# Reading an antibody interface on an Acinetobacter monooxygenase

The surface this antibody covers combines a helical stretch of the target with neighboring strands and short loops, and it mixes aromatic, aliphatic and polar side chains. The target is a putative quinol monooxygenase from Acinetobacter, possibly a single domain of it, and the binder is an Fv made of paired variable domains. All structures and outcomes here are computed, and none has been checked by experiment.

Target sequence: MNNIYIIATMHFLDVNKDELHRELSSIVELSRAESGNIRYDLHQDQLNKNSFVFYEVWEDETTLNTHKTSQHFQDFFAFVNKHATDVTIKNLSLFEL

Starting design: VH: EVQLVESGGGLVQPGGSLRLSCATSGYDSDDYRTHWVRQAPGKGLEWVASILPSNGNTNYNQRFKGRFTISLDKSKRTAYLQMNSLRAEDTAVYYCASDDDLAFEYWGQGTLVTVSS VL: DIQMTQSPSSLSASVGDRVTITCRASQSIELLFIEILHWYQQKPGKAPKVLISYPDPLQSGVPSRFSGSGSGTDFTLTISSLQPEDFATYYCQHQYLLRFTFGQGTKVEIK

The predicted pose of the binder on its target:
């Protein structure tokens, strides 16, 4: 099983709250609808309300590549590129004990 | 027709101040950042600062340590670069440019700032 | 901050030559699986002009002899058959979030 595990952390500053919510809702809903998406969870930092964490699980590299070329991902990238002040991506392996 | 026109360059003594203007026209500027980029004589391009008109957010090249301030008057469609505590190494042509969310697509002609005693 | 280093600093070539200019980032410039790196041409006394805007390849009106490639930290601009009007200085420029950095430039002289 070659599942792909990703944590993406993003910080936004001075973005309209309703606009941010709409953009975040859109990327979550559309990503969850993709064939090959296993998990797509959005979390908000409890202390810094402008910080968000995505936890993503994809079936394989092919399904992740399809996600990267999707219109909803490109639209979300444009929003992040315009408004984010920090973005961190971690690619993870399942640590089996 | 998209146009960006810089003005306000000139000769100034070290330690002096100068305000540059960038008048823009010909497109909806709310979605596009306005940038200042400078070029010292015989040298390369150096990004200075940007402002996003829709929310007024500014960003700066850290090298200028708060000496330069970018601002915008939306009613005049004009961005400004306030330069304080000027030094000889600030001598450059100063361009304004506008991005299209990726590249700096539109550029002005540049305005020369000379810092000399 | 990410530094962009261009190579060579200058070159001389004949009309018809293939010219390659490199731009190396001090670390990866990938943001959300997308790399934003642009190439500009600047002729003497003029403002820079966009040639190539990644991820979108050629800009409108740019001759097809210009092409860009690369990923990670290493990027190239290629001019497949140098023309007299290609005498200029070329800059790479990256964007990472709200930070923008130009390479130091590569001057192309026609023999």
């Amino acid at each position: 099983m070659n599942n792909i595990y990703i944590i993406a952390t993003m910080h936004f500053l001075d973005v309209n709250k309703d606009e941010l919510h709409r953009e975040l809702s859109s990327i979550v809903e559309l990503s969850r609808a993709e064939s090959g998406n296993i998990r797509y969870d959005l979390h908000q930092d409890q202390l810094n309300k402008n910080s968000f964490v995505f936890y993503e699980v994809w079936e394989d590299e092919t399904t992740l590549n399809t996600h990267k070329t999707s219109q909803h991902f490109q639209d979300f990238f444009a929003f992040v590129n315009k408004h984010a002040t920090d973005v961190t991506i971690k690619n993870l392996s399942l640590f089996e004990l | 027709e998209v146009q960006l026109v810089e003005s306000g360059g000139g000769l100034v003594q070290p330690g002096g101040s100068l305000r540059l203007s960038c008048a823009t026209s010909g497109y909806d500027s709310d979605d596009y950042r306005t940038h200042w980029v400078r070029q010292a004589p015989g040298k390369g391009l150096e990004w200075v600062a940007s402002i996003l008109p829709s929310n007024g957010n500014t960003n700066y090249n850290q090298r200028f340590k708060g000496r330069f301030t970018i601002s915008l008057d939306k009613s005049k469609r004009t961005a400004y670069l306030q330069m304080n505590s000027l030094r000889a190494e600030d001598t450059a042509v100063y361009y304004c440019a506008s991005d299209d969310d990726l590249a700096f697509e539109y550029w002005g002609q540049g305005t020369l700032v000379t810092v000399s005693s | 901050d990410i530094q962009m280093t261009q190579s060579p600093s200058s070159l001389s070539a004949s009309v018809g030559d293939r010219v390659t200019i490199t731009c190396r980032a001090s670390q990866s410039i990938e943001l959300l699986f997308i790399e934003i790196l642009h190439w500009y041409q600047q002729k003497p006394g003029k403002a820079p002009k966009v040639l190539i805007s990644y991820p979108d390849p050629l800009q409108s009106g740019v001759p097809s002899r210009f092409s860009g490639s690369g990923s990670g930290t290493d990027f190239t601009l290629t001019i497949s058959s140098l023309q007299p009007e290609d005498f200029a200085t070329y800059y790479c420029q990256h964007q990472y979030l709200l930070r923008f950095t130009f390479g130091q430039g590569t001057k192309v002289e026609i023999k």

Residues are numbered sequentially along each chain, without a standard antibody scheme. Each round alters the parent, meaning the best design so far. The first parent has no reliably modelled position on the target.

## Round 1: heavy-chain D31E

Heavy-chain D31E, in CDR-H1, leaves predicted binding essentially unchanged. Glutamate keeps the negative charge and adds a methylene group. Neither version settles on the target, so there are no contacts to compare, and the parent stays.

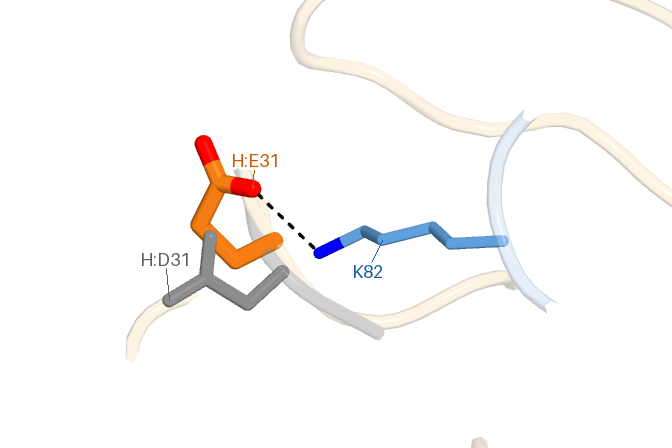
Heavy-chain D31E and target Lys82, with the old side chain in gray, the new one in orange and the target in blue. Here and below, any dashes link polar atoms that lie close in one sampled model; the description keeps to bonds found in a majority of the models.

## Round 2: heavy-chain D101M + light-chain L32F + I34Y + L98K

With heavy-chain D101M and light-chain L32F + I34Y + L98K, predicted binding is reduced. The set removes a charge from CDR-H3, adds aromatic rings to CDR-L1 and puts a positive charge in CDR-L3. The placement remains uncertain, so contacts cannot explain the drop. All four are discarded.

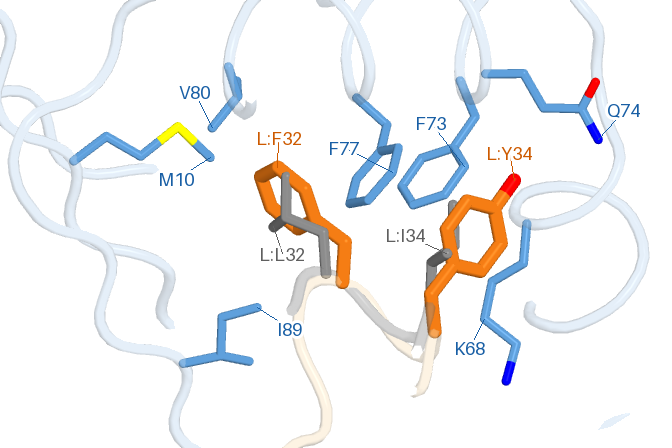
Light-chain L32F and I34Y with target residues including Phe73, Phe77 and Val80.

## Round 3: heavy-chain D31S

Predicted binding after heavy-chain D31S is about the same. Serine is small and neutral, but removing the charge does no more to settle the antibody than lengthening the side chain did. Heavy-chain Asp31 remains.

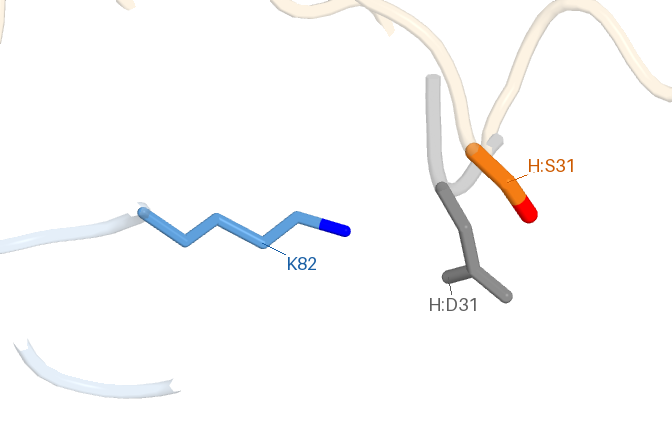
Heavy-chain D31S and target Lys82.

## Round 4: light-chain F33W

Light-chain F33W greatly improves predicted binding. Where the phenylalanine version had no dependable placement, this CDR-L1 tryptophan nestles against target Ile6, Lys68, Phe73 and Ile89.

The isoleucines come from strands, and the lysine and phenylalanine from the helical region. The larger indole ring probably spans this mostly nonpolar site well enough to anchor the antibody. Even lysine can suit such a partner, since its charge sits at the end of a hydrocarbon chain. This design becomes the parent.

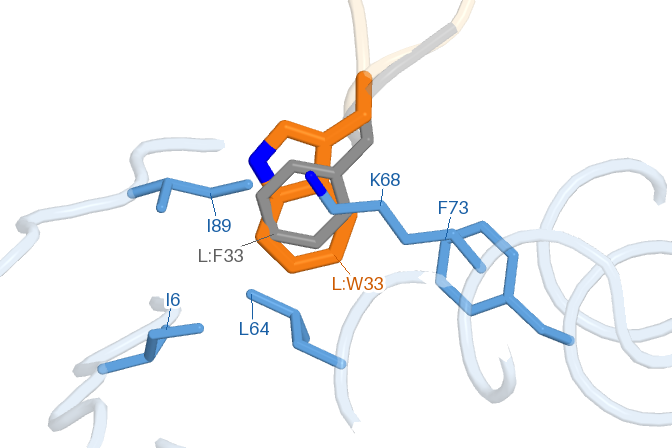
Light-chain F33W with target Ile6, Leu64, Lys68, Phe73 and Ile89.

## Round 5: light-chain I34L

Changing the next residue, light-chain I34L, sharply reduces predicted binding. The parent's isoleucine rests on target Phe77, whereas the leucine variant can no longer be placed reliably. The two side chains are equal in size but branch at different atoms, so shape may matter here, either against the ring or within CDR-L1. Isoleucine is kept.

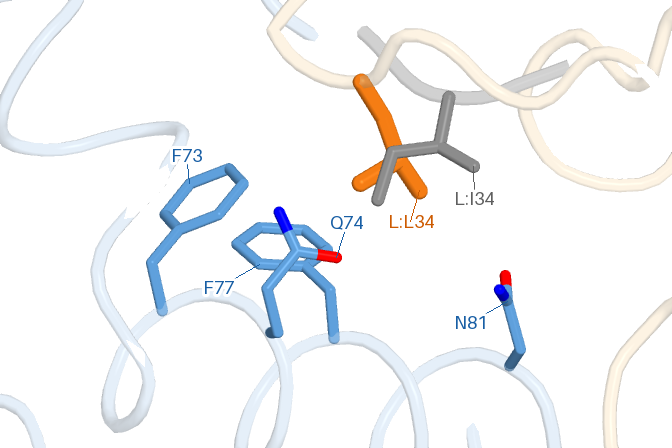
Light-chain I34L with target Phe73, Gln74, Phe77 and Asn81.

## Round 6: light-chain L31V

Predicted binding is improved by light-chain L31V, also in CDR-L1. Leucine touched target Phe77, Asn81 and Val87. The shorter valine keeps the nonpolar partners and lets go of Asn81, and light-chain Gln95 loses its hydrogen bond to Asn81 as well.

Those losses do not explain the gain, although a compact side chain may let the loop sit more comfortably. Valine is carried forward.

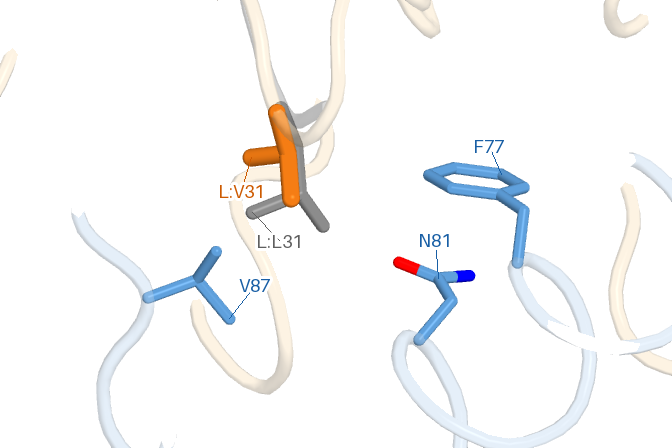
Light-chain L31V with target Phe77, Asn81 and Val87.

## Round 7: heavy-chain D31R + N55F + light-chain I34L + Y96K

Combining heavy-chain D31R + N55F with light-chain I34L + Y96K leaves predicted binding much reduced. Heavy-chain Arg31 retains a backbone hydrogen bond to target Lys82 but brings a positive charge near that lysine. In CDR-H2, Phe55 gives up a hydrogen bond to the backbone of target Asp14 and leans on Asp14, Val15 and Asn16.

Light-chain Leu34 does contact target Phe77 this time, while Lys96 trades a glancing touch on Val87 for one on Asn81. Light-chain Ile36 and Leu97 also gain contacts with Asn81. Repulsion, the lost hydrogen bond and the previously costly I34L are all plausible causes, and the set is dropped.

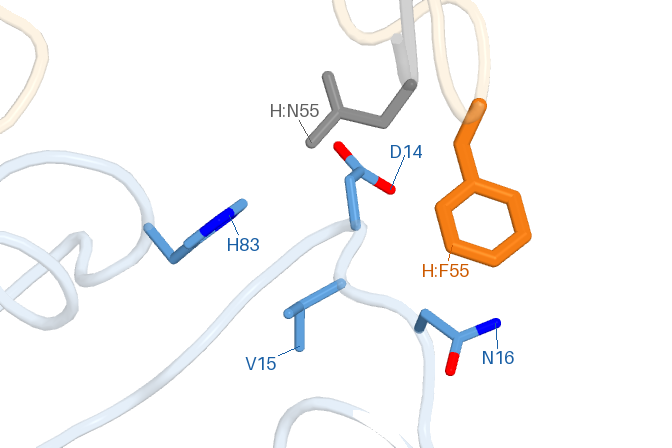
Heavy-chain N55F with target Asp14, Val15, Asn16 and His83.

## Round 8: heavy-chain L52I

Heavy-chain L52I leaves predicted binding effectively unchanged. Both versions of this CDR-H2 residue lie against target Lys82. A flexible lysine may accommodate either branching pattern, and the parent keeps leucine.

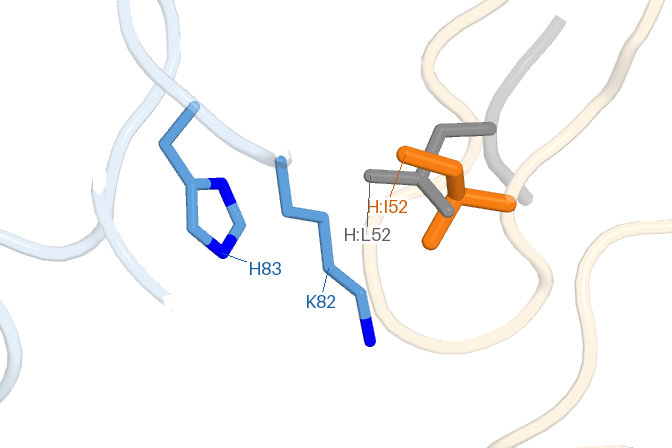
Heavy-chain L52I with target Lys82 and His83.

## Round 9: light-chain L98R

With light-chain L98R in CDR-L3, predicted binding holds roughly steady. Leucine only grazed target Asn81, Lys82 and Ala84, while arginine makes firmer contact with Lys82. Pairing two positive side chains may offset the closer fit. The substitution is not adopted in this round.

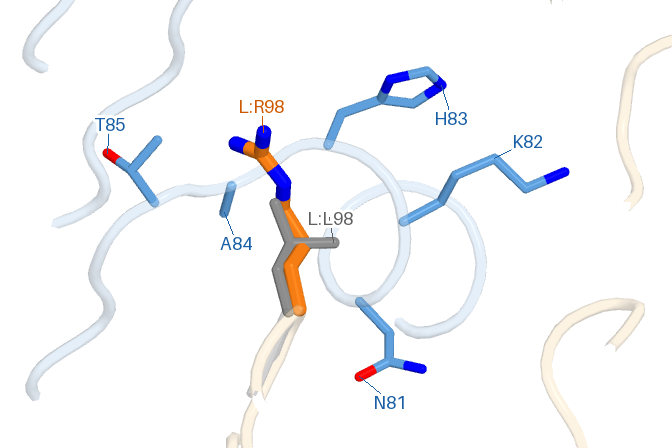
Light-chain L98R with target Asn81, Lys82, His83, Ala84 and Thr85.

## Round 10: heavy-chain D31Y + D101E + light-chain W33V + L98W

Heavy-chain D31Y + D101E and light-chain W33V + L98W together cause a large reduction in predicted binding. The antibody loses its defined placement, including the salt bridge from heavy-chain Asp101 to target Lys82.

Valine is far too small to reproduce the reach of light-chain Trp33 across target Ile6, Lys68, Phe73 and Ile89. Round 4 makes this the leading suspect, though the other substitutions may contribute. The parent stands.

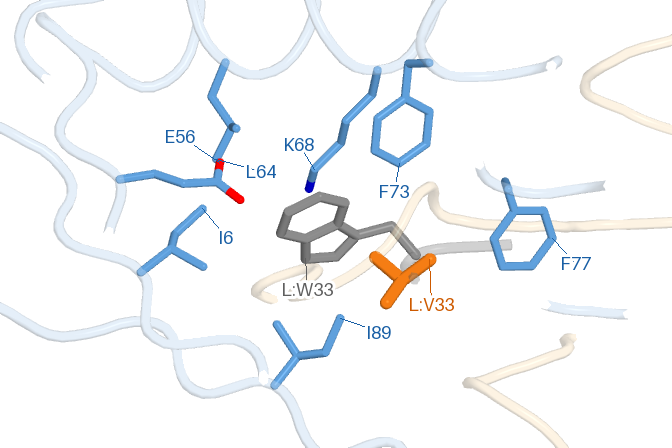
Light-chain W33V with target residues including Ile6, Lys68, Phe73 and Ile89.

## Round 11: heavy-chain R33F + light-chain I36V + Q95A + L98R

When heavy-chain R33F joins light-chain I36V + Q95A + L98R, predicted binding is improved. In CDR-H1, arginine only brushed target Asn81 and Lys82. Phenylalanine lies against Lys82 and removes a nearby positive charge. In CDR-L1, Val36 preserves the contact with target Phe77.

CDR-L3 now engages target Asn81 through its main chain. Light-chain Ala95 and Leu97 form backbone hydrogen bonds to it, and Arg98 bonds to it backbone to backbone while resting on Lys82 and His83. Light-chain Leu32 exchanges target Met10 for Phe73 and Phe76, and Leu97 leaves Val87.

The small alanine may let the loop approach more closely, but no single substitution can take the credit. L98R made little difference alone, so any benefit from it probably depends on the others. All four enter the parent.

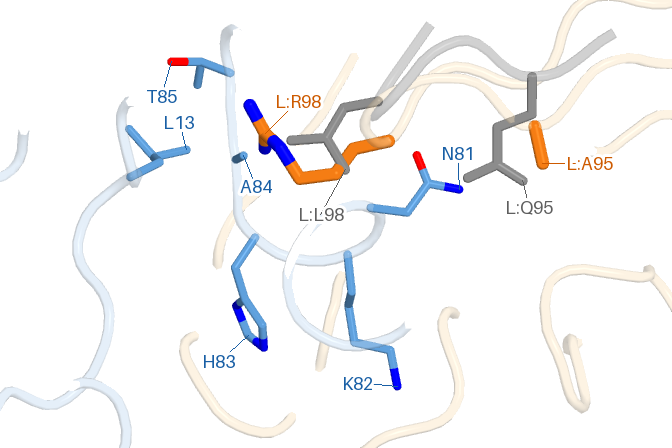
Light-chain L98R and Q95A with target residues including Asn81, Lys82 and His83.

## Round 12: heavy-chain S54E

Predicted binding is practically unchanged by heavy-chain S54E. This CDR-H2 serine has no persistent partner on the target, and glutamate brings a negative charge near target Glu19. Water may screen the repulsion at this edge of the site. Serine stays.

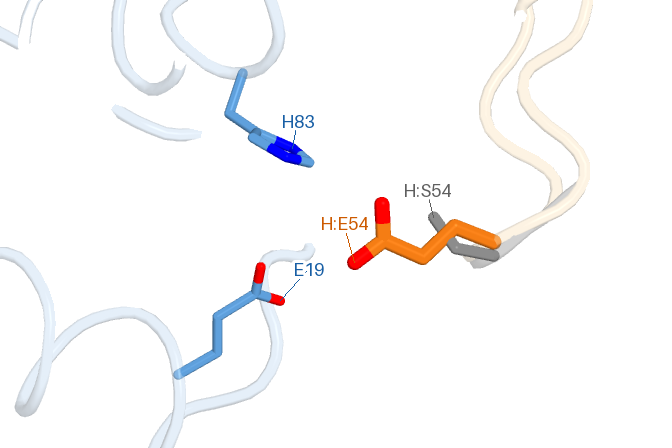
Heavy-chain S54E with target Glu19 and His83.

## Round 13: heavy-chain P53V

Heavy-chain P53V likewise makes no real difference to predicted binding. Neither proline nor valine consistently touches the target from this CDR-H2 position. A salt bridge appears between heavy-chain Asp31 and target Lys82, but brings no clear gain, and proline is retained.

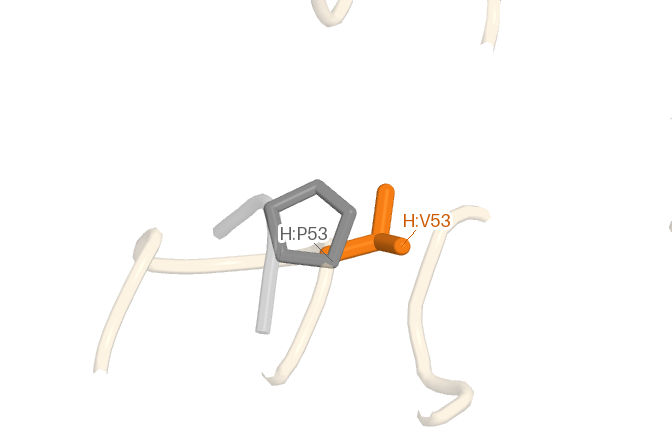
Heavy-chain P53V, with no target residue near enough to be drawn.

## Round 14: light-chain V31L + W33F + A95G + R98G

Light-chain V31L + W33F + A95G + R98G reduces predicted binding substantially. Leu31 loses the hold valine had on target Phe77 and Val87. Phe33 touches target Phe73, Val87 and Ile89 but misses Ile6 and Lys68, which tryptophan reached.

In CDR-L3, Gly95 loses the hydrogen bond to target Asn81, and Gly98 merely skims that residue. Glycine can form the same backbone bonds, so added flexibility may be the problem. Light-chain Leu97 regains target Val87, but Leu32 loses Val87 and Ile89, and heavy-chain Asn57 loses its bond to the backbone of target Leu13.

Reversing two earlier gains probably accounts for part of the drop, though the shares cannot be separated. The parent is kept.

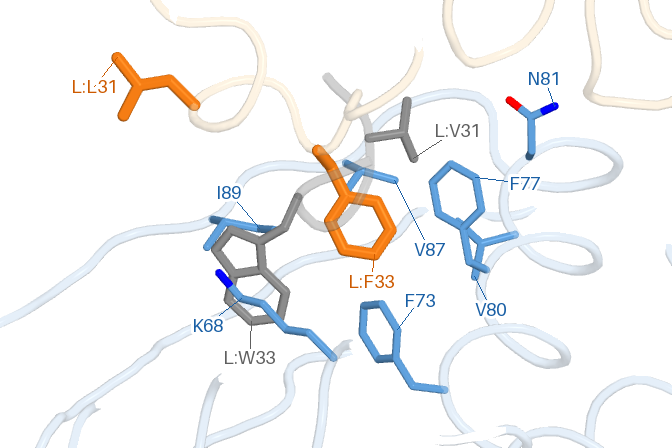
Light-chain W33F and V31L with target residues including Phe73, Phe77, Val87 and Ile89.

## Round 15: heavy-chain N55R

Under heavy-chain N55R, predicted binding is reduced. Asparagine lightly touched target Asp14 and His83. Arginine lies against Asn16 instead, and heavy-chain Leu52 loses contact with target Lys82. The longer side chain may displace CDR-H2, and asparagine is retained.

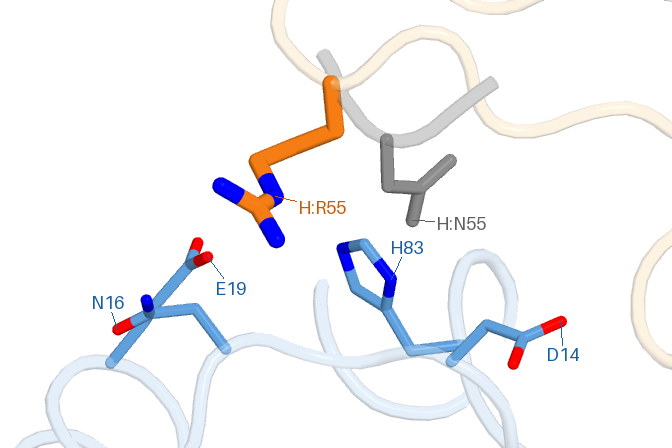
Heavy-chain N55R with target Asp14, Asn16, Glu19 and His83.

## The final design

The best design is the one from round 11, with predicted binding greatly improved over the start and a confidently modelled interface. It carries heavy-chain R33F and light-chain L31V + F33W + I36V + Q95A + L98R.

Final sequence: VH: EVQLVESGGGLVQPGGSLRLSCATSGYDSDDYFTHWVRQAPGKGLEWVASILPSNGNTNYNQRFKGRFTISLDKSKRTAYLQMNSLRAEDTAVYYCASDDDLAFEYWGQGTLVTVSS VL: DIQMTQSPSSLSASVGDRVTITCRASQSIEVLWIEVLHWYQQKPGKAPKVLISYPDPLQSGVPSRFSGSGSGTDFTLTISSLQPEDFATYYCQHAYLRRFTFGQGTKVEIK

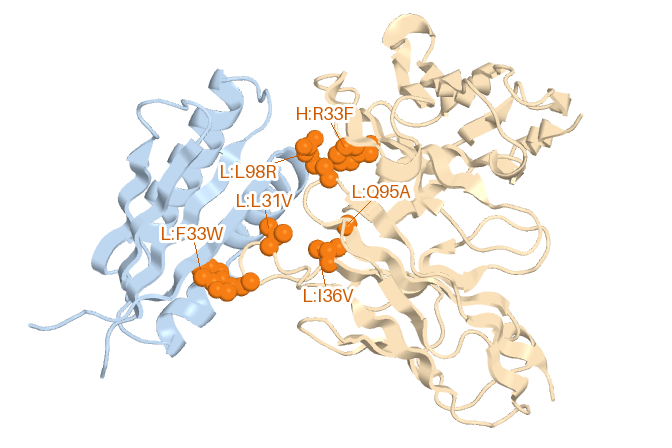
The final complex, with the target in pale blue, the binder in pale orange and side chains that differ from the start as orange spheres.

## What this target wants from a binder

The predictions chiefly favor a well-shaped hydrophobic CDR-L1. Light-chain Trp33 supplies a large ring for target Ile6, Lys68, Phe73 and Ile89. Beside it, Leu32 spreads across target Phe73, Phe76, Phe77, Val80, Val87 and Ile89, while the beta-branched light-chain Val31, Ile34 and Val36 gather around Phe77.

At target Asn81, the favored design uses backbone hydrogen bonds from light-chain Ala95, Leu97 and Arg98. Target Lys82 accepts nonpolar contact from heavy-chain Phe33 and Leu52, along with a backbone bond from Asp31. Heavy-chain Asn57 adds a polar link to the backbone of target Leu13.

The predictions argue against shrinking light-chain Trp33, using leucine at light-chain 31 or 34, or placing a bulky residue at heavy-chain 55. Glycines in CDR-L3 and arginine at heavy-chain 31 are also suspect, though tested only in combinations. Heavy-chain positions 52 to 54 tolerate the substitutions tried, with no predicted gain.